A minibinder for a Turicimonas methyltransferase

A helical glutamine, set among hydrophobic side chains and bordered by polar loops, marks this site on methylated-DNA--[protein]-cysteine S-methyltransferase from Turicimonas. The binder is a 63-residue miniprotein that meets it with two helices. All structures and binding outcomes here are computed rather than measured.

Target sequence: MIKLKKYFLAQGHELALGELDGKLCLSDWIYSKNIKKKAQTLAKTYKTSYQYTDTPLLNEAAKQLDQYFIGRRKVFELPLLLTGTEFQNQVWQMLQNIPYGELWSYKHLAARMGNPEKFRAVANANGKNPLPFIIPCHRVIANNGTLGGYSLGTELKQFLINMEFDAENYEFNLTGE

Starting binder: SNKEILKILFKEQEKMWKALAKVVNAIEDTGSSKRLKELRKERDETIAVGAIIFNAIKEVEAQ

In silico complex, binder last:
């Protein structure tokens, strides 16, 4: 059974965190249709169901996310289940090698995987990351500097980069209230 | 107007991201430890400018 927990990041910014069999497999914004579709797709793939219930793992993941957003944690220590294609899983595994407070280009990430010509496919897989923050997709930028406009994901990405480089942040007041 | 201020700030934000991409690409291409130190300083400065622009956008949007 896939088990989901709500995680409060900021007002208007809540996540659902999901696990299967003691491994984290999913997170997304709780208000989007995408979280229901992702949970239903995973439940169908693993021939199971999903429900909201706390678990020791989901509580530990929430604790580590709290530590990360207040600047106390730079590395996540959580068991992950990567639920994509073999190529997607390889991209998401390579992302975990990007240290806190570093930035790579998609071309560099693709080169580290042995396929520098596939940077567009790497960027597509990066955008489908099932575990943002924990798998650091925010540490990779486009070769030409595009961000895809003013979406909420763009703001969060810039906030995370600012936070990890110890730059001033505005929108996510995680210490204020 | 706030709309015109935001248009300018978004344009500066795009310039910042292009500058950041250039410096990150240069870091990835360099083999010189001296050049790498200079580029990392430029990257950090570019991010700091980006944070100023980001905060300015949020302040105007809150008005």
């Amino acid at each position: 059974m896939i088990k989901l927990k709500k995680y409060f990041l900021a007002q208007g910014h809540e996540l659902a965190l999901g696990e299967l069999d003691g491994k984290l497999c999913l997170s997304d914004w709780i208000y989007s249709k995408n979280i229901k579709k992702k949970a239903q797709t995973l439940a169908k793939t693993y021939k199971t169901s999903y429900q909201y219930t706390d678990t020791p793992l989901l509580n530990e993941a929430a604790k580590q996310l709290d530590q990360y957003f207040i600047g106390r944690r730079k590395v996540f220590e959580l068991p992950l289940l990567l639920t994509g294609t073999e190529f997607q899983n390889q991209v998401w595994q390579m992302l975990q090698n990007i240290p806190y407070g570093e930035l790579w280009s998609y071309k560099h990430l693709a080169a580290r995987m042995g396929n520098p010509e596939k940077f567009r496919a790497v960027a597509n897989a990066n955008g489908k990351n099932p575990l943002p923050f924990i798998i650091p997709c925010h540490r990779v930028i486009a070769n030409n500097g595009t961000l895809g406009g003013y979406s909420l994901g763009t703001e969060l990405k810039q906030f995370l980069i600012n936070m990890e480089f110890d730059a001033e942040n505005y929108e996510f007041n995680l210490t204020g209230e | 107007s706030n709309k015109e201020i935001l248009k300018i700030l978004f344009k500066e934000q795009e310039k910042m991201w292009k500058a950041l991409a250039k410096v990150v690409n240069a870091i990835e291409d360099t083999g010189s430890s001296k050049r790498l130190k200079e580029l990392r300083k430029e990257r950090d400065e570019t991010i700091a400018v980006g944070a100023i622009i980001f905060n300015a956008i949020k302040e105007v949007e809150a008005q």

Residues numbered above 100 belong to the target, and the rest to the binder. At the start, the binder's Trp17 and Phe54 both lie against that glutamine, Gln158. Each trial mutates the current lead, the best design so far, and mutations carry forward only where stated.

Trial 1 puts asparagine in place of Gln13, a first-helix residue that grazes Gln158. With this variant, interaction with the target is predicted to be favoured, and it becomes the current lead. Asn13 hydrogen-bonds to Gln158, probably because the shorter side chain positions its amide better.

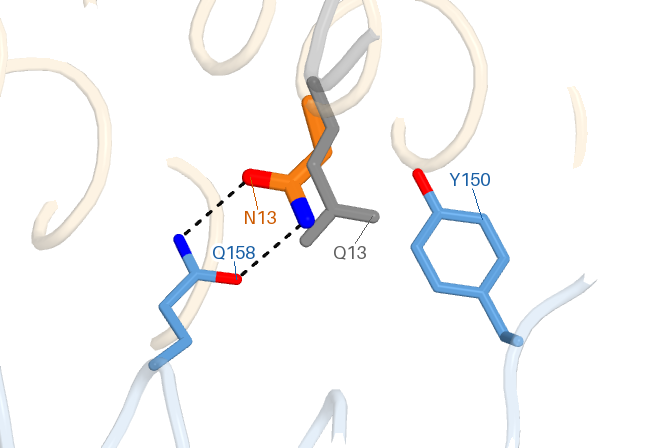
Asparagine (orange) in place of Gln13 (gray), with the target's Tyr150 and Gln158 in blue. Each close-up shows one of several predicted models, with close polar atoms joined by dashes; a bond that most other predictions lack is treated as absent in the text.

Trial 2 combines glutamate in place of Lys18, lysine in place of Ala21 and valine in place of Ile47. On the first helix, Lys18 brushes Asn144 and Gly145 while Ala21 rests on Asn144; on the second, Ile47 contacts Ile161 and Phe165. Put simply, the binder is expected to stick far less tightly. No reliable binding pose emerges, and this trial cannot separate the three effects.

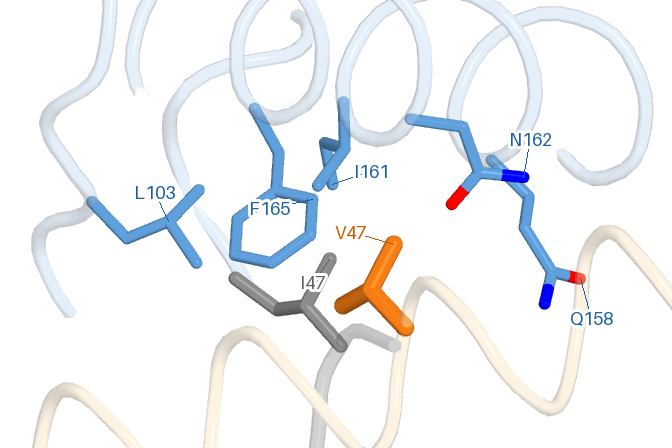
Valine in place of Ile47, overlaid on the earlier pose near Ile161 and Phe165.

Trial 3 tries tyrosine in place of Glu14, which has no steady target contact from the first helix. The variant loses much of its predicted affinity. Its placement is uncertain, and no lost contact of Glu14 explains the drop.

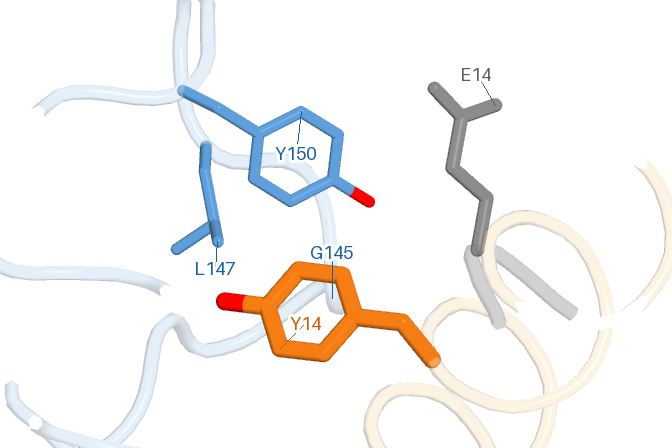
Tyrosine in place of Glu14, overlaid on the earlier pose near Gly145, Leu147 and Tyr150.

Trial 4 puts serine in place of Asn13, the hydrogen-bond partner of Gln158. Against the current lead, modelled binding is far weaker. Serine only skims Gln158. Since glutamine also misses the bond, asparagine seems to have the reach this position needs.

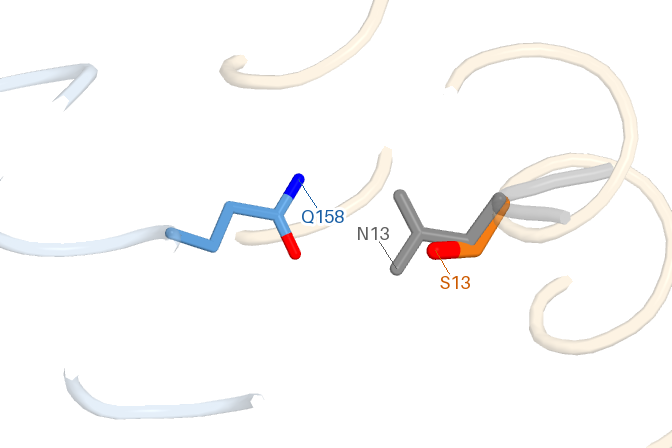
Serine in place of Asn13, beside the target's Gln158.

Trial 5 brings threonine in place of Glu14, arginine in place of Lys18 and leucine in place of Lys58. The first two positions have little or no target contact, while Lys58 on the second helix forms a salt bridge with Glu155. As for binding, the set is predicted to hurt it badly. No dependable pose is found. Leucine cannot keep the salt bridge, though the other mutations may also contribute.

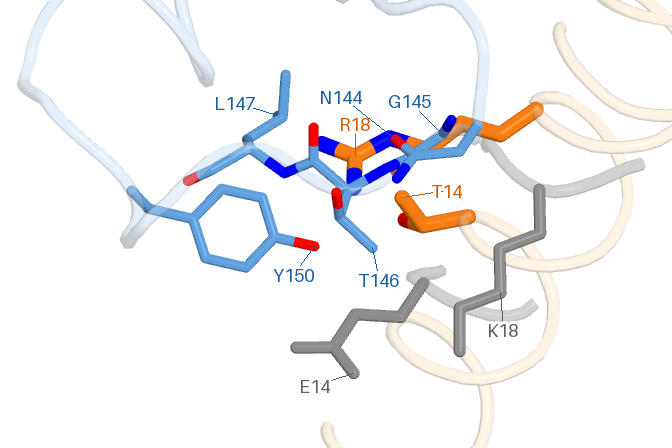
Arginine in place of Lys18 and threonine in place of Glu14, overlaid on the earlier pose near Asn144, Gly145 and Tyr150.

Trial 6 tests glutamate in place of Lys18 alone, at the edge of Asn144 and Gly145. Under this mutation, the computed interaction is strongly disfavoured. The binder has no convincing pose, so this change could suffice to explain trial 2. Charge reversal may matter, but the lysine's light contacts do not show why.

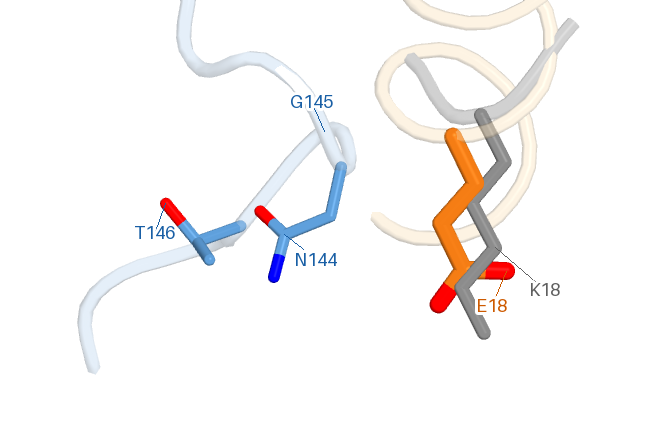
Glutamate in place of Lys18, near the target's Asn144, Gly145 and Thr146.

Trial 7 puts tyrosine in place of Leu20, which leans on Leu103 from the first helix. In short, the binder is predicted to hold on much less tightly. The complex is poorly defined, perhaps because a large ring with a polar tip fits badly where two leucines meet.

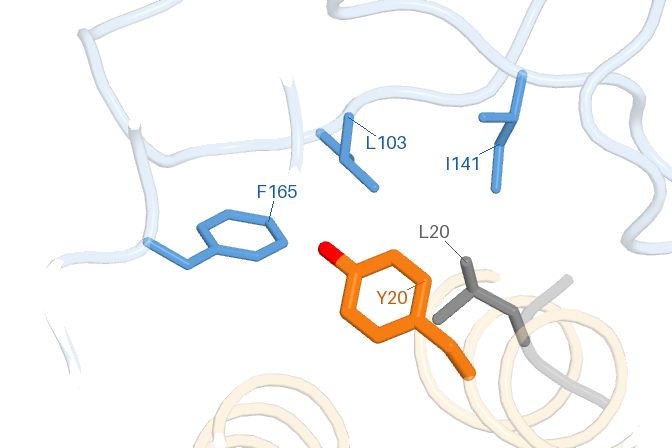
Tyrosine in place of Leu20, with the target's Leu103, Ile141 and Phe165.

Trial 8 tries tyrosine in place of Phe54, a second-helix ring lying against Glu155, Gln158 and Phe159. This variant suffers a large loss of predicted affinity. The tyrosine retains Gln158 and Phe159 but no longer sits against Glu155, and the binder shifts. The added hydroxyl is presumably hard to accommodate in the original arrangement.

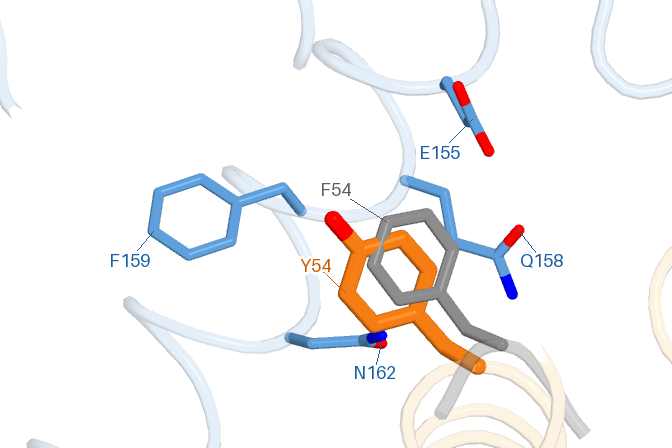
Tyrosine in place of Phe54, with the target's Glu155, Gln158 and Phe159.

Trial 9 combines valine in place of Phe10, methionine in place of Val24 and leucine in place of Asp44. On the first helix, Phe10 grazes Tyr150 and Val24 nestles among Leu103, Trp104 and Ile141; on the second, Asp44 rests on Phe165. Compared with the current lead, predicted binding is much weaker. No trustworthy pose results. Methionine may overfill the valine's niche, but its effect is not isolated.

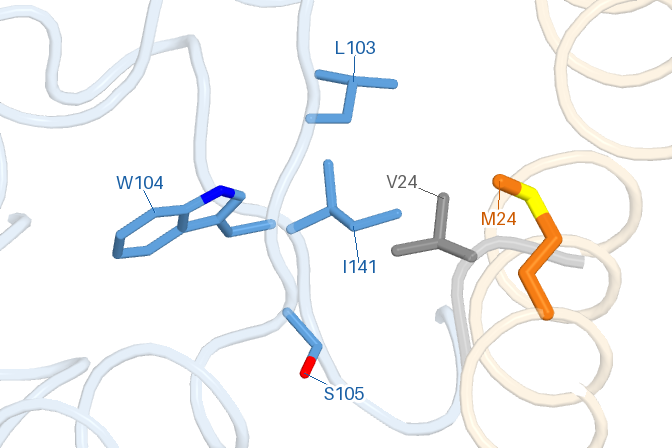
Methionine in place of Val24, overlaid on the earlier pose near Leu103, Trp104 and Ile141.

Trial 10 puts threonine in place of Ala21, glutamine in place of Asn25 and asparagine in place of Asp44. Ala21 contacts Asn144, its helix neighbour Asn25 hydrogen-bonds to the Asn143 backbone, and Asp44 meets Phe165. Together, the mutations are expected to hurt binding severely. The pose is unresolved. Larger side chains may crowd the target's loop, though no single mutation can be blamed.

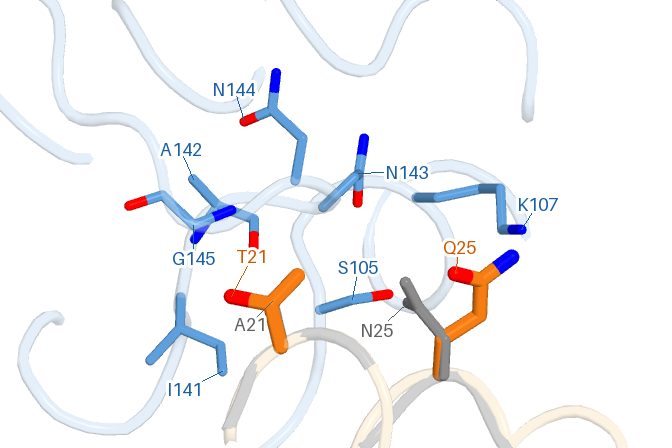
Threonine in place of Ala21 and glutamine in place of Asn25, overlaid on the earlier pose near Asn143 and Asn144.

Trial 11 brings phenylalanine in place of Met16, lysine in place of Ala19 and asparagine in place of Asp44. On the first helix, Met16 skims Gln158 and Ala19 has no steady partner; Asp44 lies on Phe165. With these changes, the modelled interaction is favoured, and all three enter the current lead. Phe16 settles against Gln158, Lys19 makes no lasting contact, and Asn44 only brushes Phe165. Asn25 also gains a hydrogen bond to Asn143. A flat ring against the glutamine plausibly helps, but the gain belongs to the set.

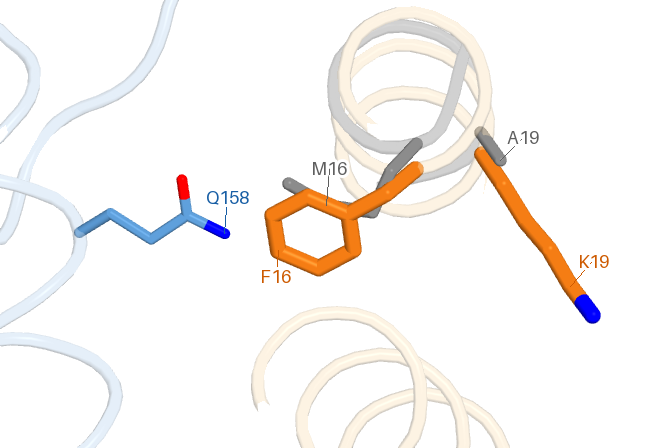
Phenylalanine in place of Met16 and lysine in place of Ala19, with the target's Gln158.

Trial 12 puts glutamine in place of Phe16, the ring against Gln158. Put simply, the binder is predicted to stick less tightly. Gln16 makes no steady contact. Lys18 now rests on Gly145, but Asn25 loses its added bond, and packing is lost between Glu28 and Ser105 and between Phe54 and Phe159. This suggests that the ring helps seat the wider interface.

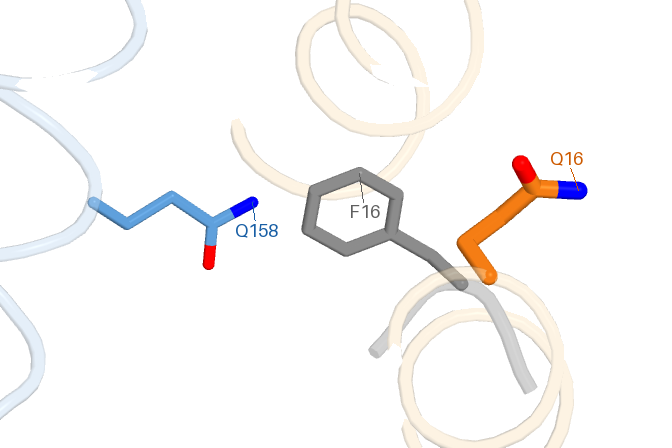
Glutamine in place of Phe16, beside the target's Gln158.

Trial 13 tries threonine in place of Trp17, which covers Leu147, Gln158 and Ile161 from the first helix. The variant loses a great deal of computed affinity. Thr17 contacts Gly145 and Leu147 and hydrogen-bonds to the Gly145 backbone, while Arg40 gains a salt bridge with Glu102. However, Gln158 loses its bonds to Asn13 and the Gly50 backbone. The new polar contacts apparently cannot replace the broad indole surface.

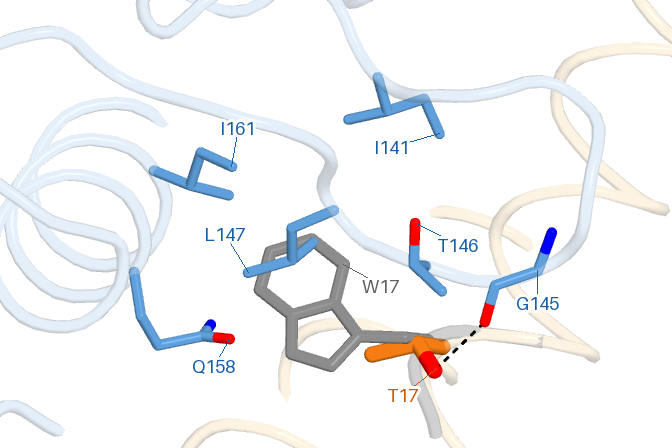
Threonine in place of Trp17, with the target's Gly145, Leu147, Gln158 and Ile161.

Trial 14 combines asparagine in place of Phe16, aspartate in place of Glu28 and leucine in place of Ile47. Phe16 meets Gln158, and Ile47 meets Ile161 and Phe165. Glu28, on the first helix, hydrogen-bonds to the side chain and backbone of Ser105 and touches His108. Relative to the current lead, expected binding is far weaker. No clear pose emerges. Losing the ring, shortening the acid and moving the hydrophobic branch could each contribute.

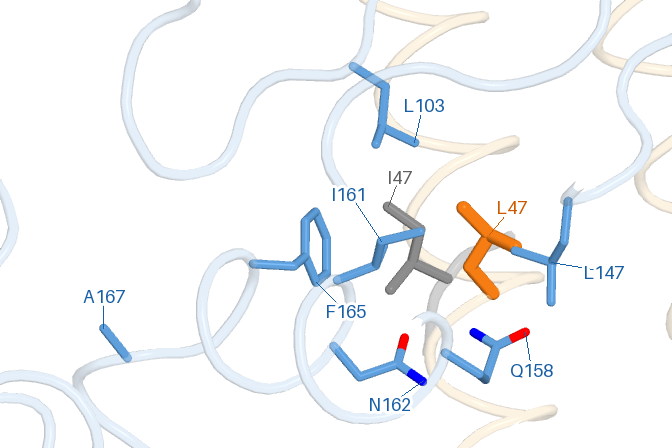
Leucine in place of Ile47, with the target's Leu103, Ile161 and Phe165.

Trial 15 puts arginine in place of Ala21, which now lightly touches the loop from Ile141 to Gly145. As for binding, the mutation is predicted to hurt it greatly. The binder cannot be placed reliably. Space beside the loop is probably limited, which also fits the lysine and threonine combinations tried here.

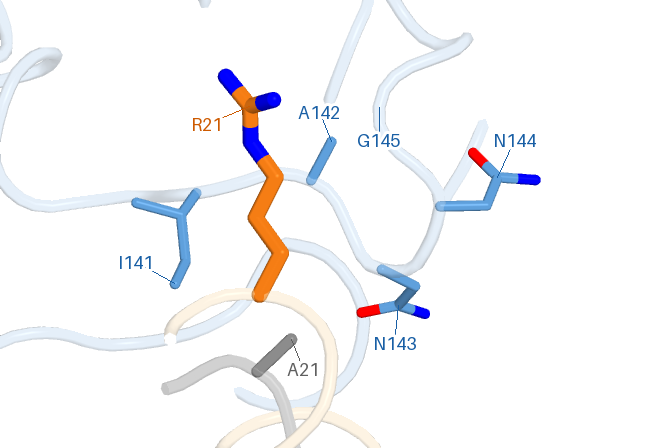
Arginine in place of Ala21, beside the target's Ile141 to Gly145.

Trial 16 tries leucine in place of Gly50, whose backbone hydrogen-bonds to Gln158 from the second helix. Under this mutation, interaction is predicted to be strongly disfavoured. Leu50 only grazes Gln158, which also loses its bond to Asn13 and its packing with Phe16, and Glu28 no longer rests against Ser105. The added side chain likely blocks the close approach that glycine allows.

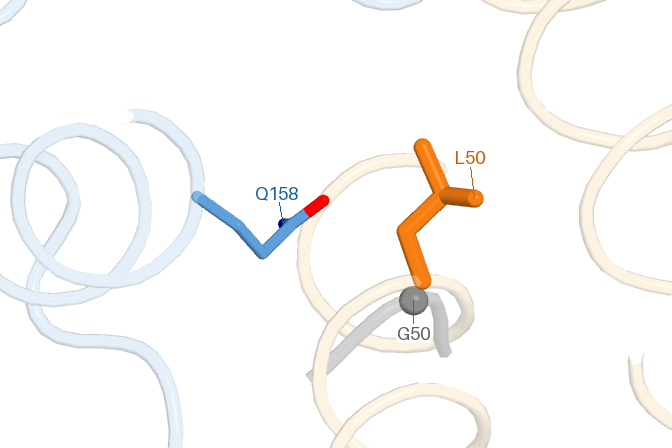
Leucine in place of Gly50, beside the target's Gln158.

Trial 17 changes the second helix, with glycine in place of Ala51, tryptophan in place of Phe54 and glycine in place of Lys58. Ala51 brushes Asn162, Ala167 and Glu168; Phe54 contacts Glu155, Gln158, Phe159 and Tyr170; Lys58 pairs with Glu155 and lies along Tyr170. In short, the binder is expected to stick far less tightly. Gly51 grazes only Asn162, Trp54 keeps Glu155 and Gln158, and Gly58 has no steady contact. Trp17 gains contact with Gly145 and a hydrogen bond to Gln158, and Asn44 settles on Phe165, but Asn55 releases Asn169 and the Tyr170 backbone. The lost salt bridge, bulkier ring and helix-loosening glycines are all possible causes.

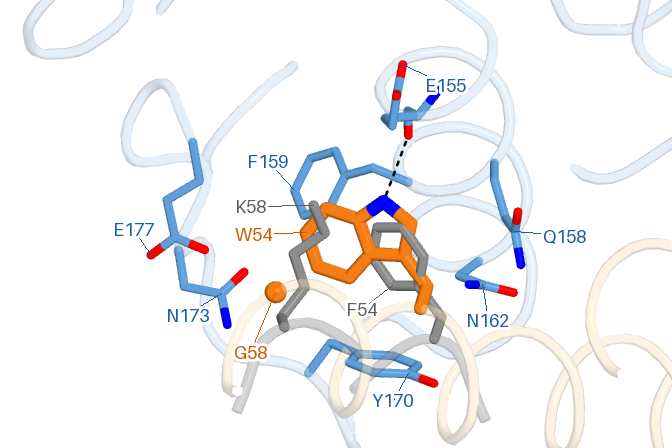
Tryptophan in place of Phe54 and glycine in place of Lys58, with the target's Glu155, Gln158, Phe159 and Tyr170.

The best design overall comes from trial 11, with asparagine in place of Gln13, phenylalanine in place of Met16, lysine in place of Ala19 and asparagine in place of Asp44. It is predicted to bind far better than the starting design, with a confidently modelled interface.

Final binder: SNKEILKILFKENEKFWKKLAKVVNAIEDTGSSKRLKELRKERNETIAVGAIIFNAIKEVEAQ

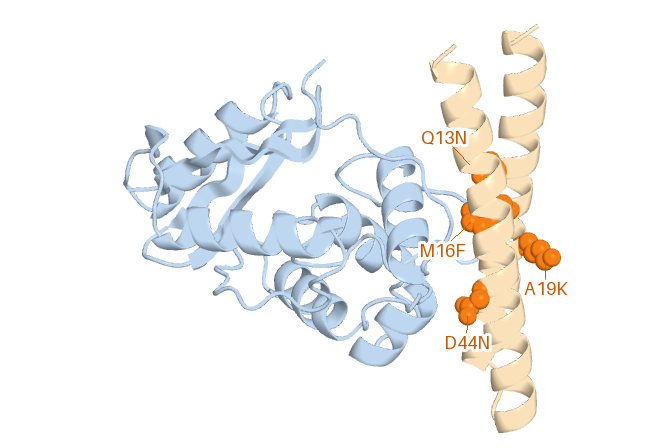
The final complex, with the target pale blue, the binder pale orange and the side chains that differ from the start as orange spheres.

The predictions favour a binder that closely surrounds the target's Gln158: asparagine at binder position 13 for a hydrogen bond, phenylalanine at 16 and 54 and tryptophan at 17 for packing, and glycine at 50 to let the backbone approach. Aliphatic Leu20, Val24 and Ile47 cover the hydrophobic surface formed by Leu103, Trp104, Ile141, Ile161 and Phe165. Around the rim, the favoured design keeps hydrogen bonds from Asn25 to Asn143, Glu28 to Ser105, and Asn55 to the Glu168 and Tyr170 backbones, plus salt bridges from Arg43 to Glu102 and Lys58 to Glu155, although none of these rim residues is tested alone.

The predictions disfavour bulky side chains at 21 and 50, tyrosine at 14, 20 or 54, glutamate at 18, serine at 13, and smaller polar residues in place of the rings at 16 and 17.